# Designing a minibinder against an acylphosphatase

The target is an acylphosphatase from an unclassified member of candidate division Zixibacteria, and the binder is a helical protein of 88 residues.

Target sequence: MSIVGAVINVRGVVQGVGYRFWCLRRASALPIGGYVANLYDGSVEVAVEGDRGVVESFIKELKVGPSYASVTDVRVNWYDRLKGYKDFRIENKD

Starting binder: MLSKKEIKELFFDYLDEFLEKFGHKIPFNKPLLIFLAKKFRSDDSSNDEDLLDFMAFVMDELYDMKDKNKEIKRYYKIFKSFFKEFRN

Modelled complex:
């Protein structure tokens, strides 16, 4: 079992299209923790921790997004020192 | 012309009606939808961006079912009209 962490930046038409709530719905069905947040630059930031295979599958879903989103770029930064997220939440970066 | 407050109230009235009629038939996270609906309805401090994002999420949840059920398609069209009007 390999537990990994990643911070993902999602770019495109991704705010105001249901992306954060879509992430919450998808993550709620998976054994992962983390958050999703809108950033001031119009992108969405996602943090995720869990089993490597589950996290990789979740990242594949992030590249698609909900029906009204248009994802044009996804940047993944893996990390080893886990934060220990207990659940997955929508966060405000204001 | 409807205000954003009136659109919000109507949207959630129709969402309540939809969940009562179809919530048991639709394979989605009904408890999450009910919780969020109650939160947005009671919390005037929610910003328009979060509410717009939630409206889009509701439409996405109906997207696959709207072509299989004409009454669900009616609700989808209703939610979409509120979403478009709220964006203005």
């Amino acid at each position: 079992m390999s537990i990994v962490g990643a911070v993902i930046n999602v770019r495109g038409v991704v705010q105001g299209v249901g992306y954060r709530f879509w992430c919450l719905r998808r993550a709620s069905a998976l054994p992962i923790g983390g958050y999703v947040a809108n950033l001031y630059d119009g992108s969405v930031e996602v943090a995720v921790e869990g089993d490597r295979g589950v996290v990789e599958s979740f990242i594949k879903e992030l590249k698609v997004g909900p029906s009204y989103a248009s994802v044009t770029d996804v940047r993944v930064n893996w990390y080893d020192r886990l934060k220990g997220y207990k659940d997955f939440r929508i966060e405000n970066k204001d | 012309m409807l205000s954003k407050k009136e659109i919000k109230e109507l949207f959630f009235d129709y969402l309540d009606e939809f969940l009562e009629k179809f919530g048991h038939k639709i394979p989605f996270n009904k408890p999450l939808l009910i919780f969020l609906a109650k939160k947005f309805r009671s919390d005037d401090s929610s910003n328009d961006e979060d509410l717009l994002d939630f409206m889009a999420f509701v439409m996405d949840e109906l997207y696959d079912m709207k072509d299989k059920n004409k009454e669900i398609k009616r609700y989808y069209k209703i939610f979409k009209s509120f979403f478009k009007e709220f964006r203005n």

The target's site comprises a loop from Q15 to G18, a helix bearing Y19, R20, F21, W22, L24 and R25, the strand residue N38, and a loop from P66 to Y68. All structures and binding outcomes here are computed predictions, with no measurements behind them. Each variant mutates the baseline, meaning the best binder so far.

## 1. Positions 29 and 83

How would N to D at position 29 and F to W at position 83 change engagement with the target? They are predicted to strengthen it, and this becomes the baseline.

In helix 4, F83 only grazes target G16. W83 hydrogen-bonds to that backbone, as its ring NH allows, and rests against target Y68. Loop residue 29 loses a faint contact with target S28. Tryptophan is the likelier contributor, though the pair is not separated.

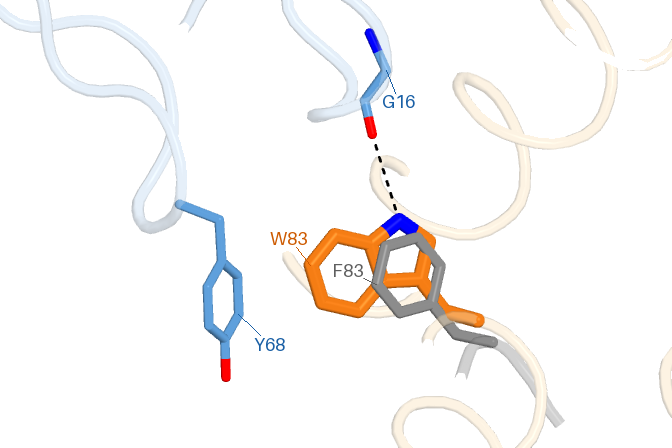
F to W at position 83 near target G16 and Y68, with the old side chain gray, the new one orange and target residues blue. Each close-up shows one of several predicted models, with close polar atoms joined by dashes; the discussion ignores those that don't recur across predictions.

## 2. Positions 32, 49 and 56

Do L to Q at position 32, E to Y at 49 and A to I at 56 weaken or strengthen the association? They greatly weaken it in the prediction.

No reliable bound structure emerges. In the baseline, L32 has no steady contact, E49 hydrogen-bonds to target N38, and A56 sits against target V17. Larger side chains at these last two helix 3 positions may crowd the interface.

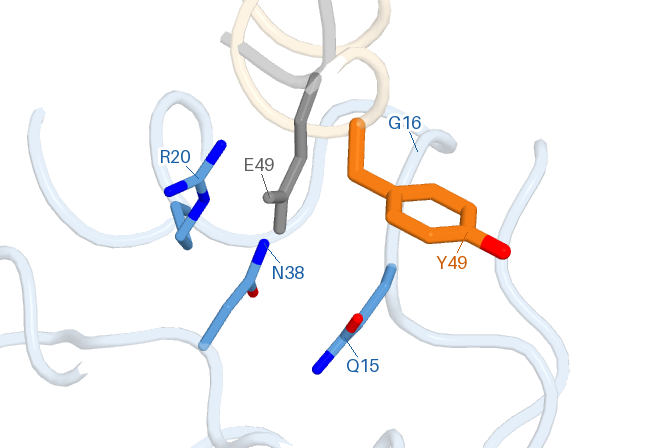
E to Y at position 49, with target Q15, G16, R20 and N38.

## 3. Positions 52 and 53

How would L to F at position 52 and D to N at 53 change the interaction? They are expected to weaken it.

The variant cannot be placed with confidence. In helix 3, L52 touches target G16, while D53 hydrogen-bonds to the target backbone from G16 to G18 and forms a salt bridge with R20. Asparagine lacks the charge suited to this pocket, although phenylalanine may share the blame.

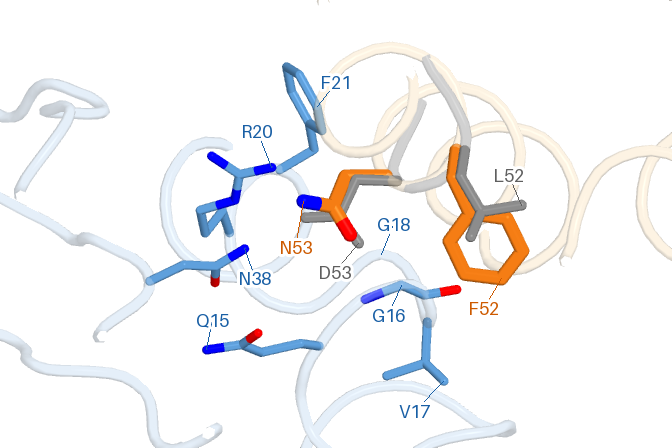
D to N at position 53 and L to F at 52, laid onto the baseline's pose near target G16, V17, G18 and R20.

## 4. Positions 54 and 83

Do F to I at position 54 and W to S at 83 make the binder less effective? Yes, it is predicted to bind less well.

Its placement is uncertain. The mutations remove two aromatic rings, one against target F21 and one against target Y68, and either loss could matter.

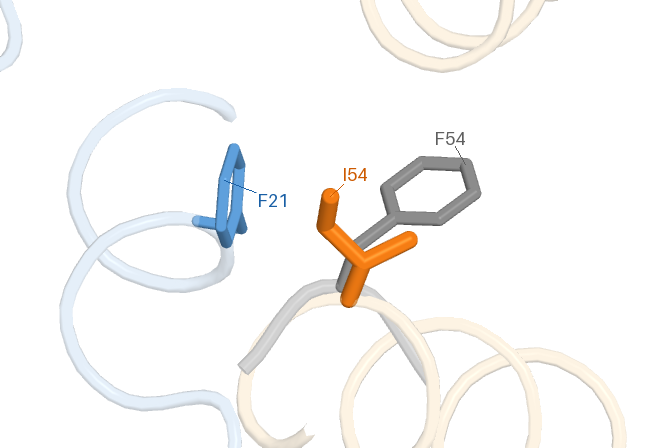
F to I at position 54, beside target F21.

## 5. Positions 36, 60 and 63

Would ordering L to I at position 36, D to L at 60 and Y to S at 63 give me a better binder? No, a roughly equivalent one is predicted, so the baseline stays.

I36 keeps the contact with target F21. L60 gives up hydrogen bonds to target S67 but lies against P66 and Y68, while S63 no longer reaches S67. New nonpolar contact may offset these losses.

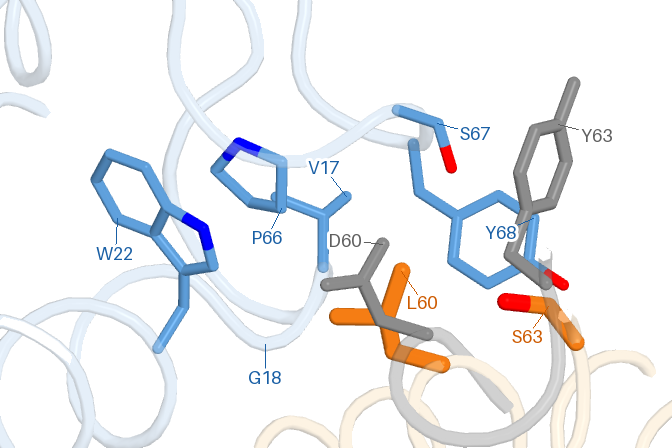
D to L at position 60 and Y to S at 63, near target P66, S67 and Y68.

## 6. Positions 50 and 83

How would D to Q at position 50 and W to L at 83 change engagement? They sharply weaken the modelled engagement.

No dependable complex is found. Neutral glutamine cannot reproduce D50's salt bridge to target R20, and leucine's side chain cannot hydrogen-bond to target G16. Their shares of the loss are unknown.

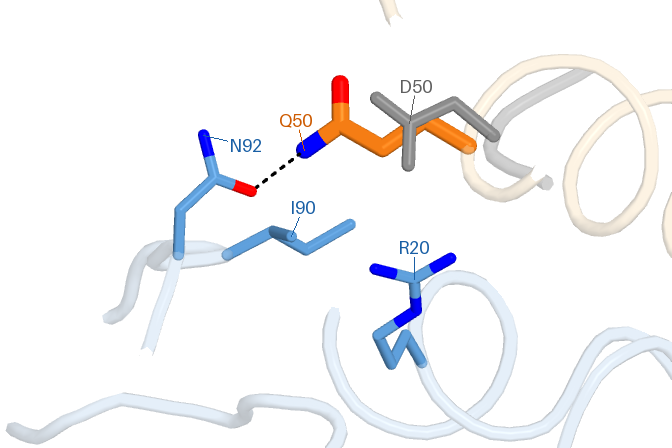
D to Q at position 50, with target R20, I90 and N92.

## 7. Position 28

Does F to Y at position 28 weaken or strengthen the association? Neither, to any clear degree, in the prediction; the baseline stays.

This loop ring draws back from target R25, as does binder E61. Binder L32 and D60 gain contacts with that arginine, perhaps compensating.

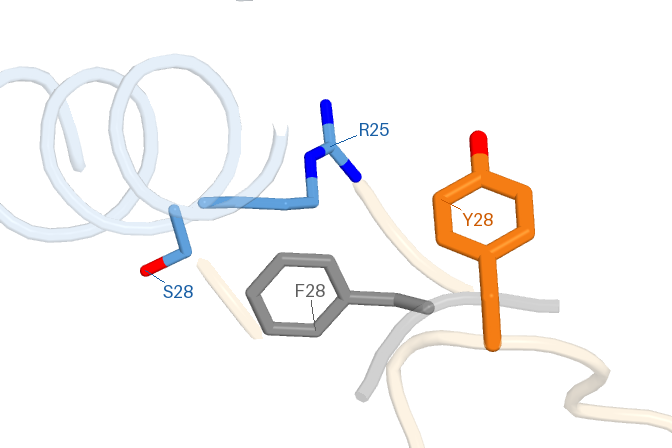
F to Y at position 28, near target R25 and S28.

## 8. Position 59

How would M to L at position 59 change the interaction? It is expected to strengthen it, and is carried forward.

Both side chains lie against target Y68 from helix 3, so the contacts do not explain the gain. Leucine, being less flexible, may fit the ring at a lower cost in lost motion.

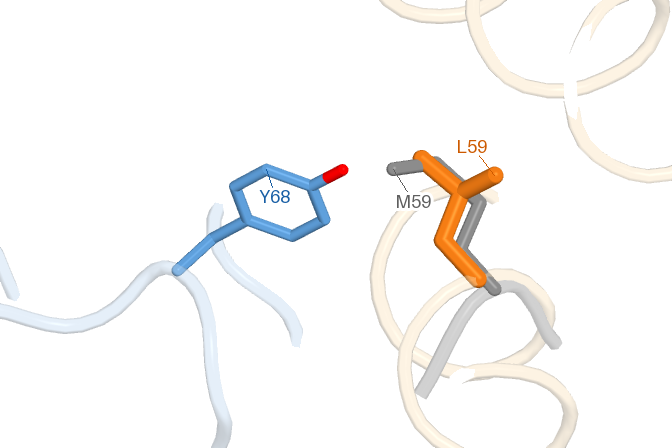
M to L at position 59, beside target Y68.

## 9. Position 83

Does W to N at position 83 make the binder less effective? Yes, weaker binding is predicted.

N83 holds neither target G16 nor Y68. Binder L52 and K80 lose their contacts with them too, despite a new hydrogen bond from binder R87 to G16. This lone mutation suggests that the large ring supports the surrounding interface.

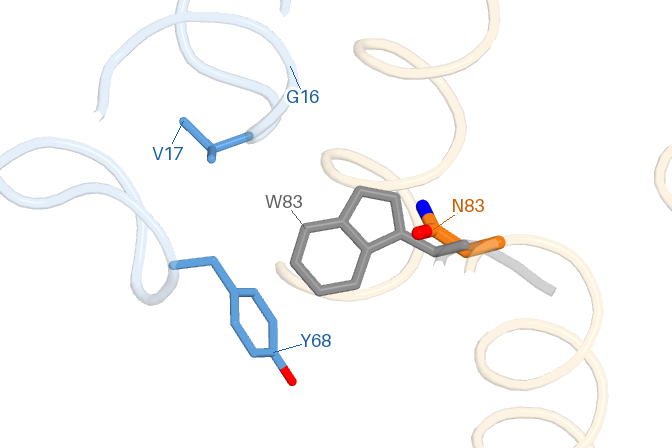
W to N at position 83, with target G16, V17 and Y68.

## 10. Position 27

Would ordering P to G at position 27 give me a better binder? Yes, according to the prediction, and it becomes the baseline.

The loop loses a backbone hydrogen bond to target R25, but binder L32 now meets target L24. Glycine's flexibility may let helix 2 settle against the target.

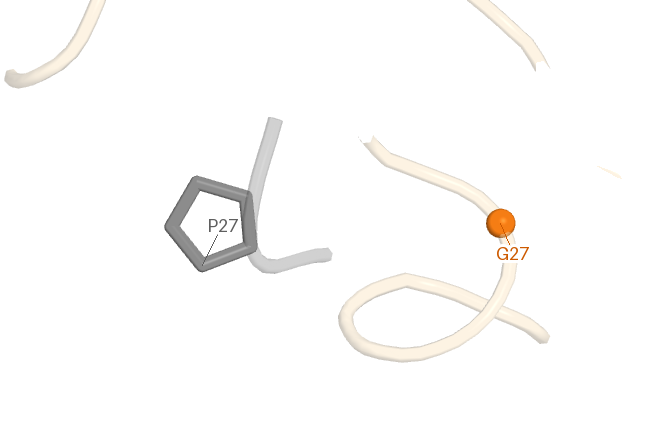
P to G at position 27, with the old binder laid onto the new pose and no target residue close enough to draw.

## 11. Position 40

How would F to W at position 40 change engagement? It is predicted to weaken it.

Either ring reaches target F21 from helix 2, but binder F57 loses contact with target W22. The extra bulk may disturb this aromatic cluster.

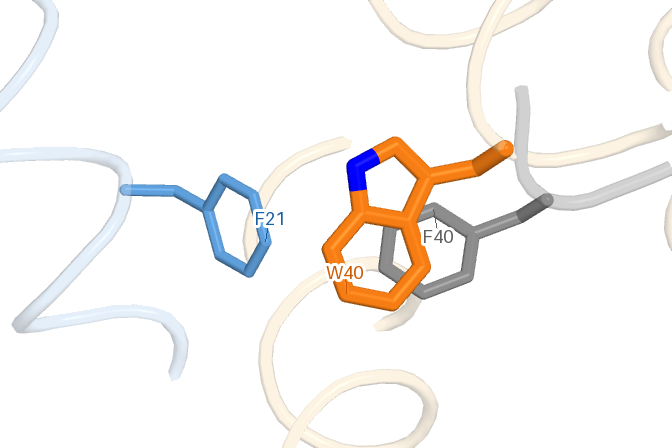
F to W at position 40, beside target F21.

## 12. Positions 50 and 60

Does D to E at both positions 50 and 60 weaken or strengthen the association? It weakens the computed association.

The salt bridges to target R20 and R25, respectively, disappear, although E60 keeps target P66 and S67 and adds W22. The charges are unchanged, so side-chain length probably matters at one or both positions.

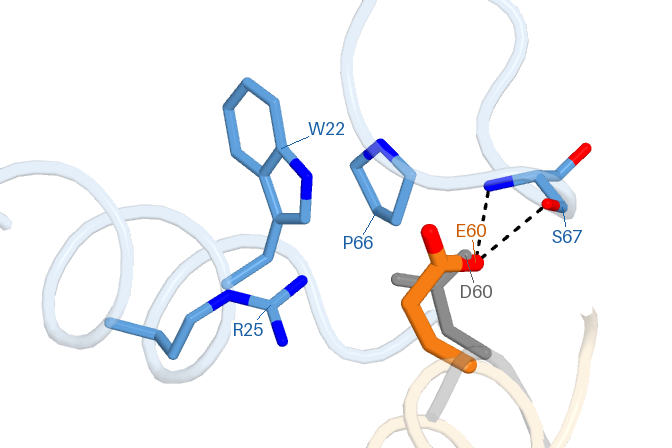
D to E at position 60, with target W22, R25, P66 and S67.

## 13. Position 53

How would D to Y at position 53 change the interaction? It is expected to weaken it severely.

No credible binding arrangement remains. A bulky, neutral ring replaces the carboxylate that holds the target's loop backbone and R20. As with the asparagine variant, a small, charged group appears to be what is missing.

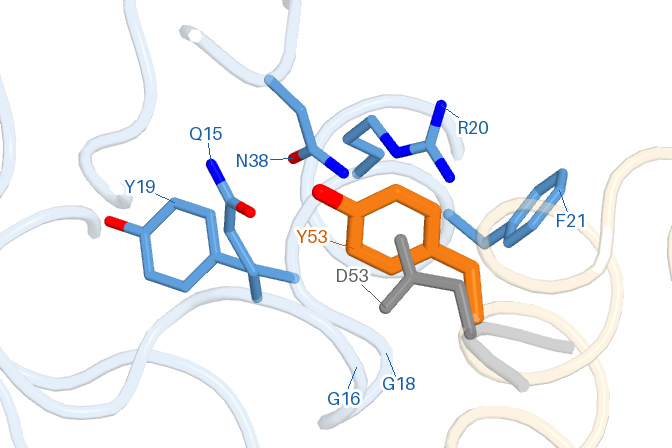
D to Y at position 53, laid onto the baseline's pose near target G16, G18, Y19, R20 and F21.

## 14. Positions 36, 52 and 59

Do L to M at position 36, L to Y at 52 and L to F at 59 make the binder less effective? Yes, in the prediction.

Each keeps its target partner: F21, G16 and Y68, respectively. However, binder L32 loses target L24 and R25, and binder E49 no longer presses against N38. The replacements may together shift how the binder sits.

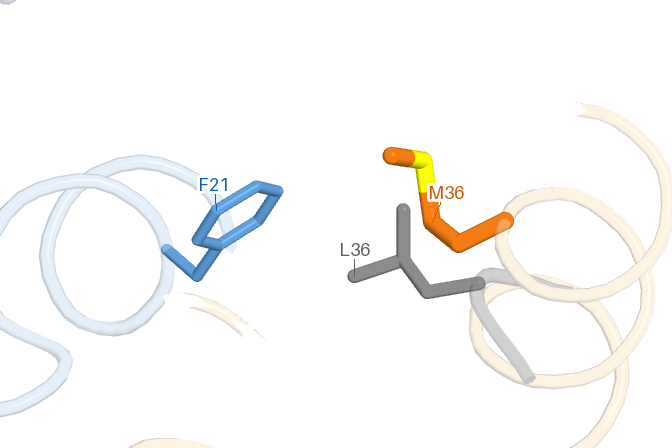
L to M at position 36, beside target F21.

## 15. Positions 54 and 59

Would ordering F to L at position 54 and L to I at 59 give me a better binder? No, a much worse one is predicted.

L54 gains contact with target F21, but I59 hardly reaches target Y68, and binder D60 and Y63 loosen their hold on the same loop. Isoleucine's branching near the backbone may fit poorly, though its effect is not isolated.

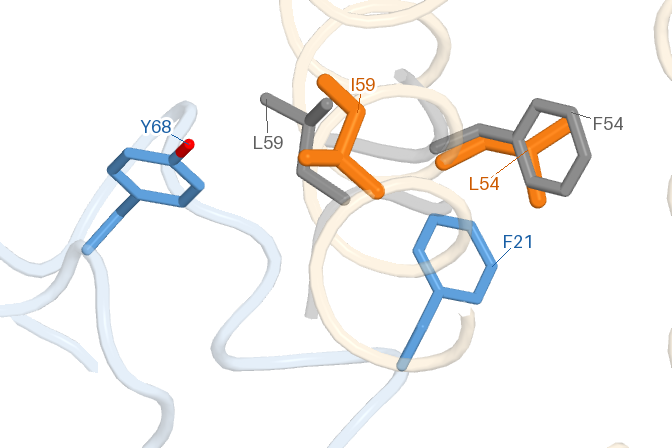
F to L at position 54 and L to I at 59, with target F21 and Y68.

## 16. Position 61

How would E to W at position 61 change engagement? It greatly weakens the predicted engagement.

E61, in helix 3, lies along target R25 and forms a salt bridge with it. Tryptophan only brushes the arginine, suggesting that an aromatic surface cannot replace the charge here.

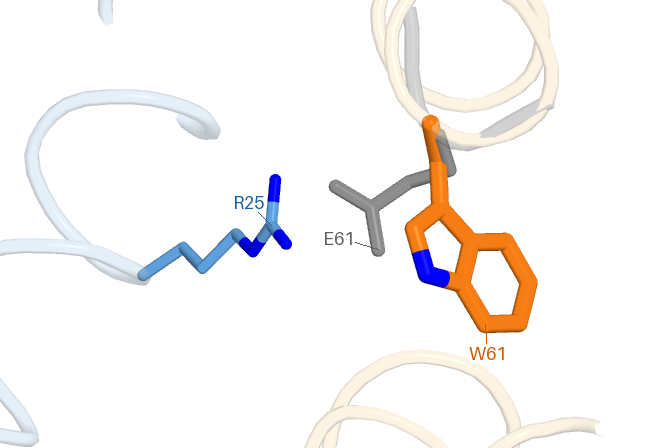
E to W at position 61, beside target R25.

## 17. Positions 32, 56 and 76

Do L to F at position 32, A to G at 56 and Y to F at 76 weaken or strengthen the association? They strengthen the modelled association, and all three enter the baseline.

F32 keeps target L24 and R25, while F76 trades a hydrogen bond to target Y68 for nonpolar contact. G56 only skims target V17 and G18, and binder D53 gains hydrogen bonds to the target backbone at G18, Y19 and R20. Glycine may let helix 3 sit closer, but no single mutation can take the credit.

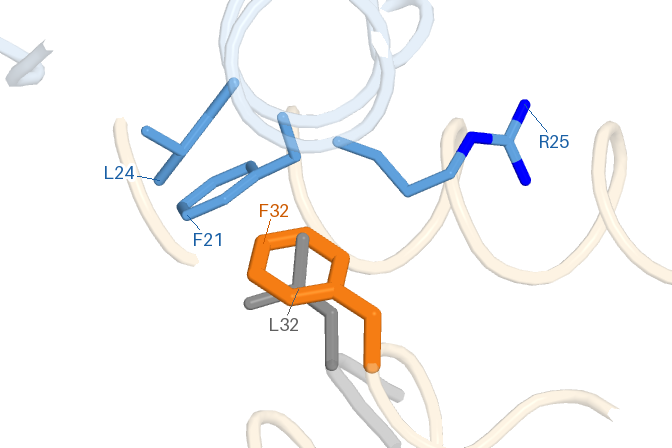
L to F at position 32, with target F21, L24 and R25.

## 18. Position 44

How would D to P at position 44 change the interaction? Little change is expected, and the baseline stays.

Neither residue makes steady contact with the target, and this loop apparently tolerates proline's rigidity.

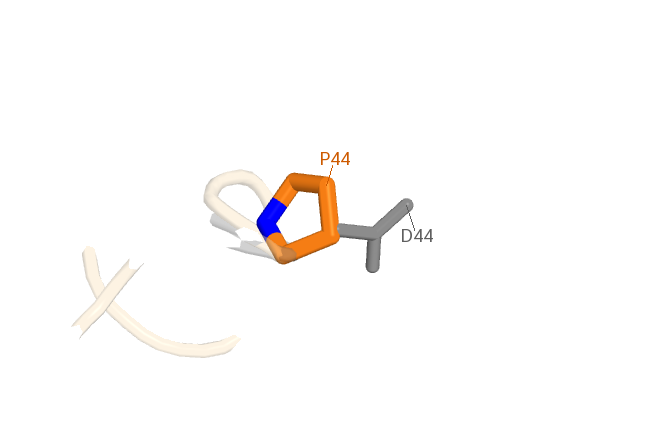
D to P at position 44, with no target residue close enough to draw.

## 19. Position 34

Does I to K at position 34 make the binder less effective? Yes, it is predicted to bind more weakly.

Neither residue holds the target, and binder E61 even gains contact with target R25, so the interface does not explain the loss. Lysine may disturb helix 2's packing within the binder.

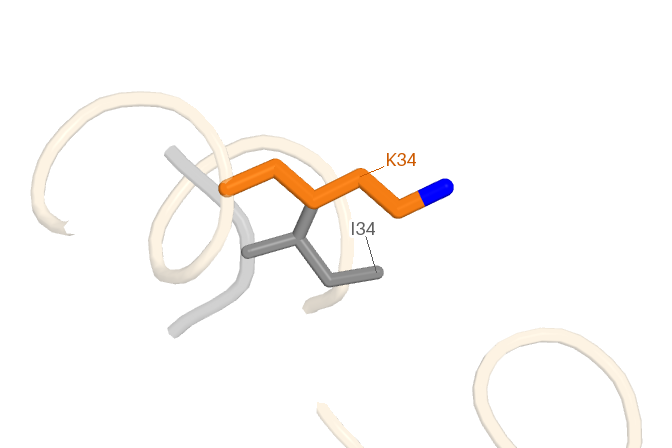
I to K at position 34, with no target residue close enough to draw.

## What this target wants

The best design is variant 17, predicted to bind far better than the start, with a confidently modelled interface.

Final binder: MLSKKEIKELFFDYLDEFLEKFGHKIGFDKPFLIFLAKKFRSDDSSNDEDLLDFMGFVLDELYDMKDKNKEIKRYFKIFKSFWKEFRN

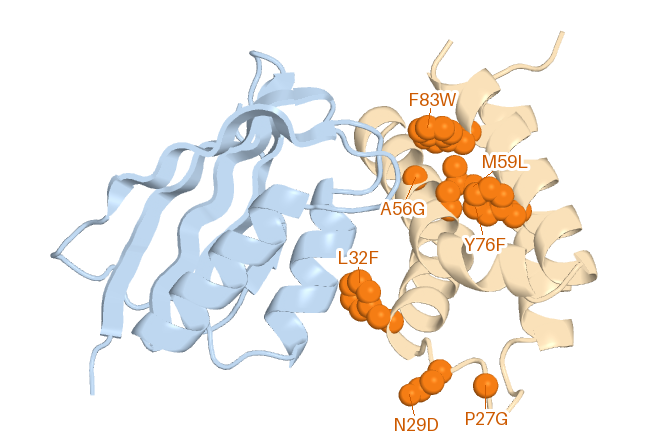
The final complex, with the target pale blue, the binder pale orange and side chains that differ from the start as orange spheres.

The predictions favor an acidic helix 3 flanked by nonpolar contacts. Binder D53 sits at the center, holding the target backbone from V17 to R20 and pairing with R20's charge. Binder D50 and E61 add salt bridges to target R20 and R25.

Around target Y68, they favor tryptophan at binder position 83 and leucine at 59, with F76 alongside. Binder L36, F40, F54 and F57 cover target F21, and F32 covers target L24 and R25. Glycine is favored at 27 and, in combination, at 56.

The predictions argue against removing the charge at 53 or 61, shrinking W83, enlarging F40 or placing lysine at 34. Variants with several mutations also suggest caution about replacing D50 or adding bulk at 52 and 56.